Side-chain changes in a minibinder against 2-dehydro-3-deoxygluconokinase

The target is a bacterial 2-dehydro-3-deoxygluconokinase.

Target sequence: MPDLYTFGEAMALFLSEDTDSVIDAKLYRRSTAGAEGNVAVAVSRLGLHAHFYTHLGQDELGTAILDDFIAEGVDVSEVKRVPEFSGTMIRNPGTTRPVEATYLRKGAAATTISPDDINLGMLHSSKWVHTTGITCAISTSAASAVEFALTKAREAKVACSLDLNIRRKLWSEAQARVVLEPLARDIDLLIGGEDEYLAIFGENDPKRALELVADRGCKIAIMTKGDQKIRYLIDGEFGEVTPPKVKAVDPVGSGDAFTGGVIAGLLSGLSAIDAIKQGSVSGARVASQFGDWAGLPTGVKGRTDPAIIAQLTGGAQ

Starting binder sequence: MNKEGFKKYFEEFVDMVIEVFEKSKISPEKRKKASKLLLEAYKAYREGDVVAYFEAEGRFLSTLYD

All structures and binding outcomes described here are computed predictions, and none has been measured.

1. The first variant makes the change L61F in helix 3 of the binder, where the leucine rests against the target's A284 and R285. It is predicted to bind more weakly, so the starting design remains the parent sequence. The phenylalanine keeps both neighbours and adds target V246. Binder Y9 and E12 gain polar links to target R285 and binder E11 meets target T304, while binder Y65 leaves target S288. These contacts do not explain the setback, and they show that touching more of the target need not make a better interface.

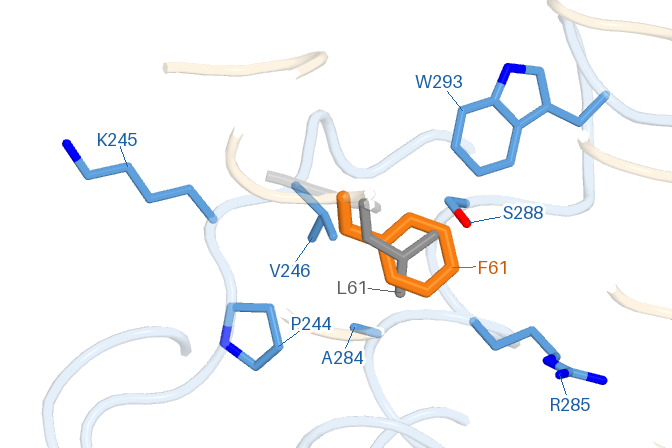
The L61F change beside target P244, K245, V246, A284, R285, S288 and W293, with the old side chain in gray, the new one in orange and target residues in blue. Each close-up shows one of several predicted models, with close polar atoms joined by dashes; the discussion ignores those that don't recur across predictions.

2. G5A and Y9W are made together in helix 1. The glycine only grazes target R45, L46 and G47, while the tyrosine lies against target L46 and R285 and hydrogen-bonds to S282. The modelled interface improves, and this variant becomes the parent sequence. The alanine stays at the fringe. The tryptophan gives up the bond to S282 but spreads over target R45, L46, S282 and R285, and its backbone hydrogen-bonds to R285. Salt bridges appear from binder E12 to target R285 and from binder E55 to target K277, although binder M1 and Y42 lose hydrogen bonds. The broad indole probably suits a surface made of leucine and arginine side chains, and alanine may steady the helix, but neither change is tested alone.

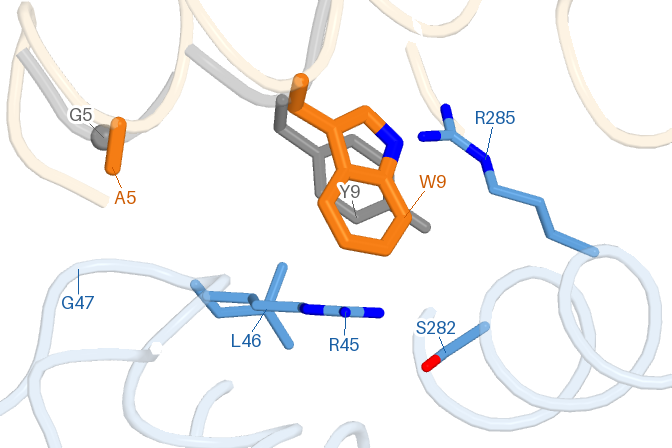
Y9W and G5A, shown with target R45, L46, G47, S282 and R285.

3. In helix 3, S62V replaces a serine that hydrogen-bonds to the backbone of target K245. The change is predicted to diminish binding and is not kept. Valine touches target P244, but it has no polar side-chain group and the hydrogen bond disappears. A small nonpolar contact seems a poor exchange for a bond to the main chain of this loop.

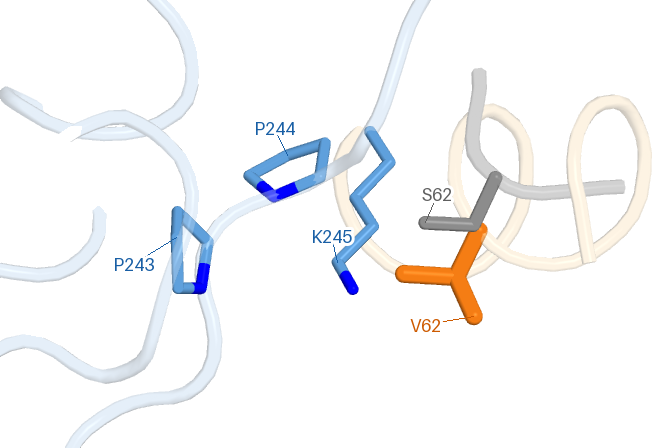
S62V next to target P243, P244 and K245.

4. This variant combines L39F and Y45R in helix 2. The leucine touches target T313, A316 and Q317, and the tyrosine leans on target T304. The modelled interface deteriorates, leaving the parent sequence as it was. The phenylalanine retains only T313, and the arginine finds no lasting partner. Thinner packing along the target's C-terminal stretch is the likely cause, though either change could be responsible.

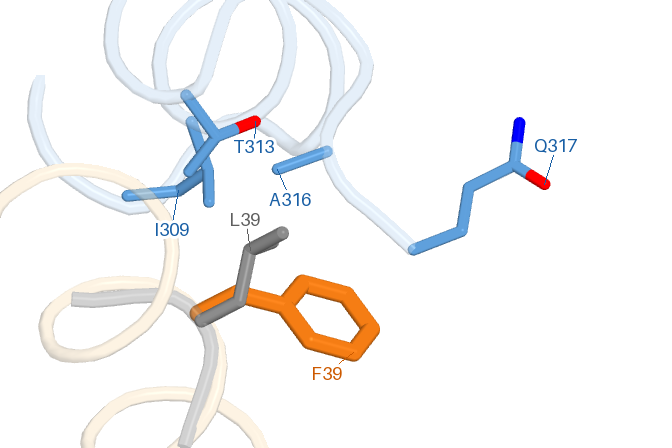
L39F with target I309, T313, A316 and Q317.

5. S24T alters a binder loop residue that has no stable contact with the target. Predicted binding is essentially unchanged, and the parent sequence keeps its serine. Threonine also stays clear of the target, so its extra methyl group presumably has nothing to act on.

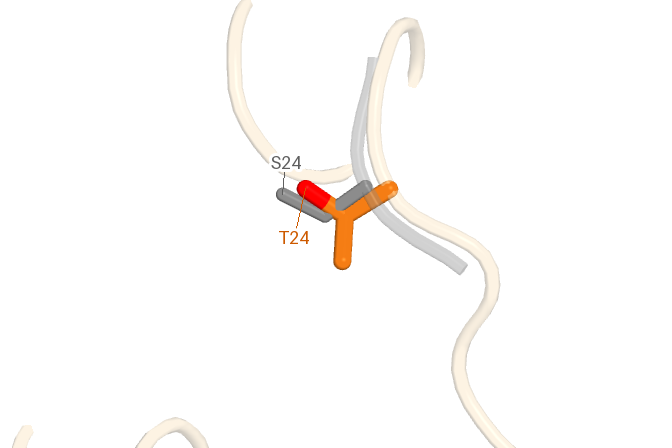
S24T in a binder loop, with no target residue near enough to draw.

6. E19Y and F21Y in helix 1 are combined with L61F and S62T in helix 3. In the parent sequence, E19 lies against target W293, F21 against target L312, and L61 now against target P244 and F290, while S62 bonds to the backbone of target K245. The variant is predicted to bind more tightly, and all four changes pass into the parent sequence. Y19 shifts to target L296, Y21 stays on L312, and F61 meets P244 and V246. T62 preserves the hydrogen bond and also presses against K245, plausibly because threonine joins the hydroxyl of serine to a branched shape. No single change can take the credit. L61F, unfavorable alone in variant 1, may help in this setting or may simply be outweighed by its companions.

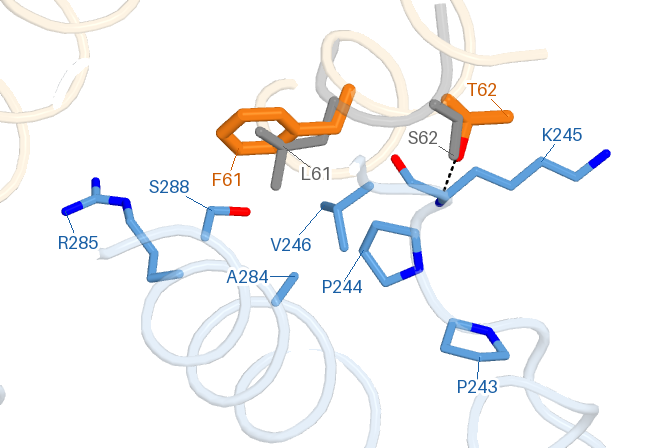
L61F and S62T among target P243, P244, K245, V246, A284, R285 and S288.

7. F61Y adds a hydroxyl to the helix 3 ring that sits against target P244 and V246. This single change is predicted to boost binding and joins the parent sequence. The tyrosine holds those contacts and extends to target A284, R285 and F290, spanning the loop and the neighbouring helical surface. Its hydroxyl may suit the partly polar surroundings of R285 better than a bare ring edge does, although no specific hydrogen bond is identified.

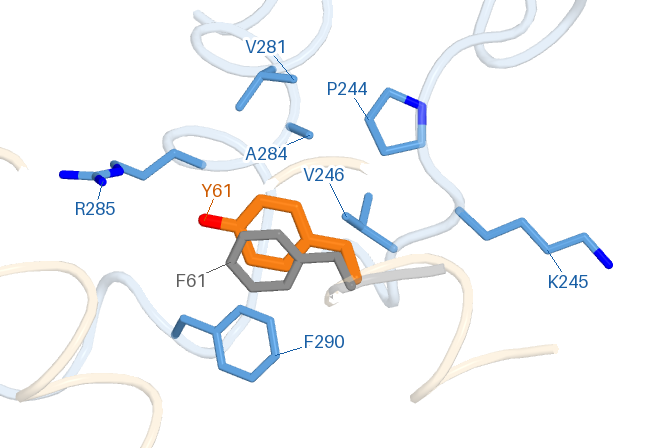
F61Y surrounded by target P244, K245, V246, V281, A284, R285 and F290.

8. At the adjacent binder position, T62H replaces the threonine that both touches target K245 and bonds to its backbone. The variant is predicted to bind more weakly, so threonine stays. Histidine still touches K245 but makes no hydrogen bond. Its ring can form such bonds in principle, so the difficulty is probably one of reach or orientation. As with valine, losing the bond accompanies a poorer result.

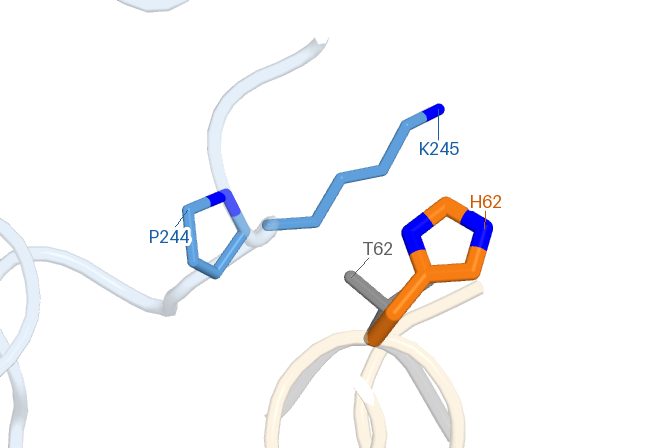
T62H beside target P244 and K245.

9. M16E changes a helix 1 methionine that lies against the aromatic rings of target F290 and W293. With this change the modelled interface deteriorates, and the parent sequence is retained. Glutamate touches W293 and L296 but loses F290. Binder Y19 also parts from target L296, while binder L39 picks up target A316. Flexible, nonpolar methionine fits well against aromatic faces, whereas a carboxylate there probably pays a price for shedding water.

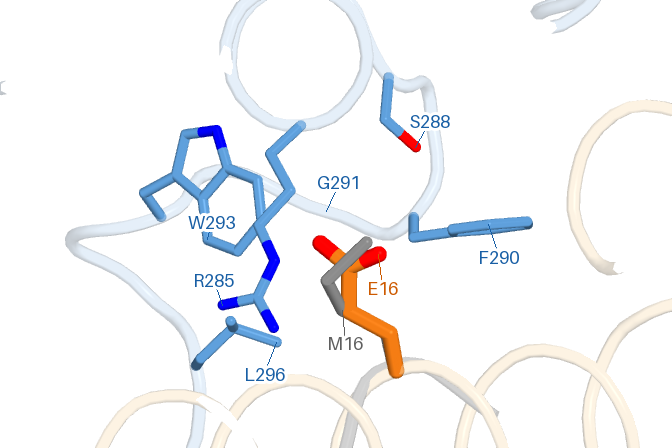
M16E with target R285, S288, F290, G291, W293 and L296.

10. F10M and E22D in helix 1 come with L38Q in helix 2 and Y65F in helix 3. F10 contacts target T304 and I309, L38 contacts target L312 and T313, and Y65 lies along target K245, V246, K247 and F290. E22 has no regular partner. The variant is predicted to bind far more weakly and is set aside. It cannot be placed reliably on the target, so its new contacts are unknown. Removing the ring at position 10 and making position 38 polar could undermine the nonpolar packing around target I309 and L312, but the four effects cannot be separated.

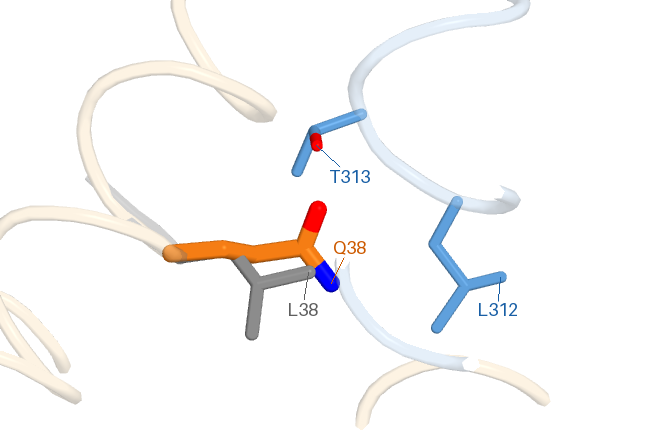
L38Q near target L312 and T313, with the variant overlaid on the pose of the parent sequence.

11. F60W, Y61L, T62E and Y65F all fall in helix 3. F60 makes no sustained target contact, Y61 covers target P244, V246, A284, R285 and F290, T62 bonds to the backbone of target K245, and Y65 adjoins target K245 to K247 and F290. Together the changes are predicted to diminish binding, and none is carried forward. W60 remains off the interface, L61 reaches only A284 and R285, and F65 loses K245. E62 keeps a bond to the K245 backbone and adds P244. Farther away, binder W9 leaves target S282, binder M16 leaves target F290, and the salt bridge from binder E55 to target K277 breaks. Reduced coverage at position 61 is a plausible contributor, though it is not isolated here.

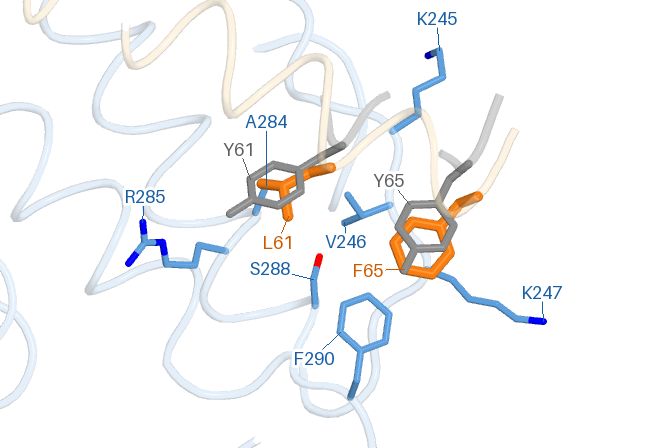
Y61L and Y65F with target K245, V246, K247, A284, R285, S288 and F290.

12. E40Q is paired with Y61F. The glutamate, in helix 2, does not engage the target, while the tyrosine bridges from target P244 and V246 to A284, R285 and F290. The modelled interface deteriorates, and the parent sequence stands. Q40 gains no partner, and F61 keeps V246, A284 and R285 but lets go of P244 and F290. The missing hydroxyl is the likelier cause, since Y61F reverses the change made in variant 7.

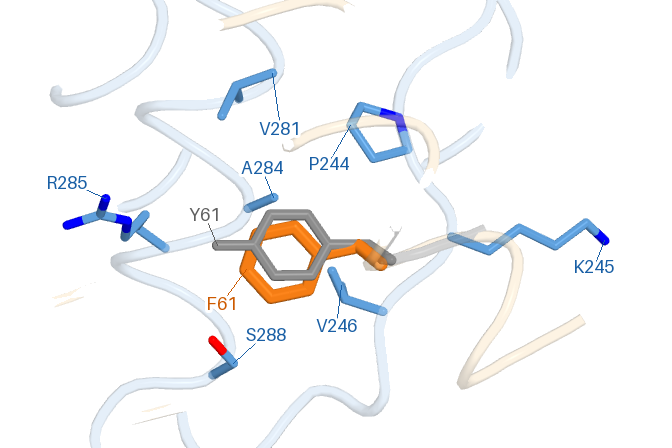
Y61F among target P244, K245, V246, V281, A284, R285 and S288.

13. E40Q is now made alone, removing a charge from helix 2 at a position with no persistent target contact. The variant is predicted to bind about as tightly as the parent sequence, which is left unaltered. Glutamine likewise stays out of the interface. Its neutrality here points to Y61F as the source of the loss in variant 12.

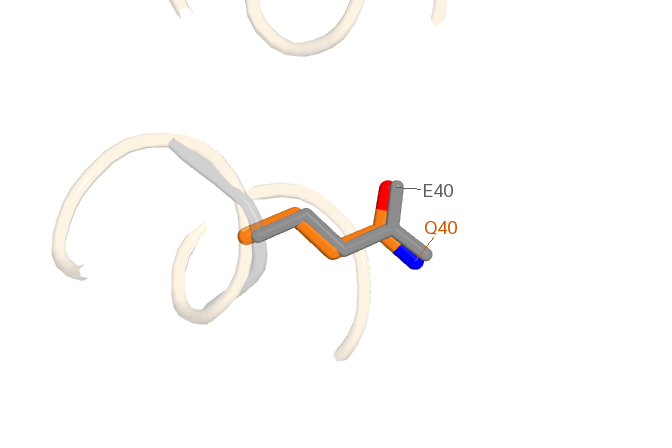
E40Q on the binder, with no target residue close enough to show.

14. Helix 3 receives F54Y, E55K, L64V and Y65L. F54 rests on target Q278 and V281, E55 forms a salt bridge with target K277, L64 touches target F290, and Y65 meets both F290 and the target loop from K245 to K247. The modelled interface deteriorates sharply, and the changes are discarded. No dependable bound arrangement emerges, so any explanation rests on the earlier contacts. E55K would put a positive charge beside K277, the smaller residues at 64 and 65 could uncover F290, and F54Y brings a hydroxyl toward V281. Any or all of these may contribute.

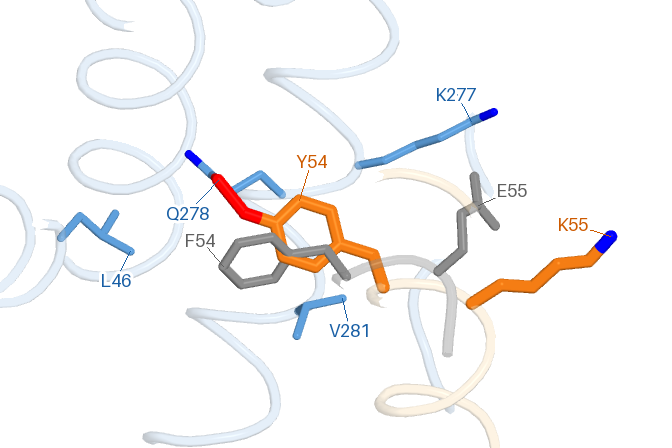
F54Y and E55K with target L46, K277, Q278 and V281.

15. K36E, at a helix 2 position with no settled target contact, accompanies Y61F, where the tyrosine touches target P244, V246, A284, R285 and F290. This variant is predicted to bind more weakly and does not replace the parent sequence. E36 stays apart from the target, and this time F61 keeps every neighbour the tyrosine had, so lost contacts do not explain the result. An effect of the charge reversal cannot be excluded, but together with variants 7 and 12 the outcome suggests that the hydroxyl offers something beyond the reach of the ring.

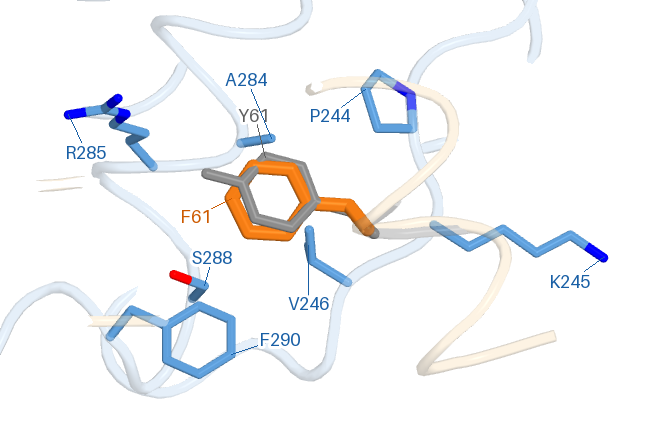
Y61F beside target P244, K245, V246, A284, R285, S288 and F290.

The best design overall is variant 7, which differs from the start by G5A, Y9W, E19Y, F21Y, L61Y and S62T. It is predicted to bind far more tightly than the starting design, and its interface is modelled with confidence.

Final binder sequence: MNKEAFKKWFEEFVDMVIYVYEKSKISPEKRKKASKLLLEAYKAYREGDVVAYFEAEGRFYTTLYD

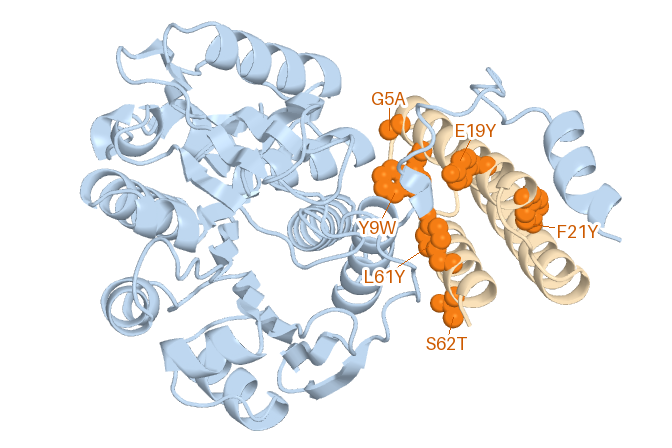
The whole final complex, with the target in pale blue, the binder in pale orange and the side chains that differ from the start as orange spheres.

The predictions favor a binder that covers this target with aromatic and nonpolar side chains, supported by well-placed polar groups. The clearest preferences are tyrosine at binder position 61, between the target's P244 to V246 loop and A284, R285 and F290; a small hydroxyl residue at 62 that bonds to the backbone of target K245; and methionine over glutamate at 16, against target F290 and W293. Tryptophan at 9, over target L46 and R285, is favored together with alanine at 5, while the tyrosines at 19 and 21 are supported only as part of a group.

On the less direct evidence of combined changes, the predictions also favor keeping binder F10, L38, L39 and Y45 against the target's T304 to T313 stretch, binder F54 on target V281, binder L64 and Y65 around target F290, and an acidic residue at 55 opposite target K277. They disfavor removing the hydroxyl at 61, losing the hydrogen bond at 62, placing a carboxylate at 16, and disturbing several packing residues at once. Conservative changes away from the interface, as at 24 and 40, are expected to make little difference.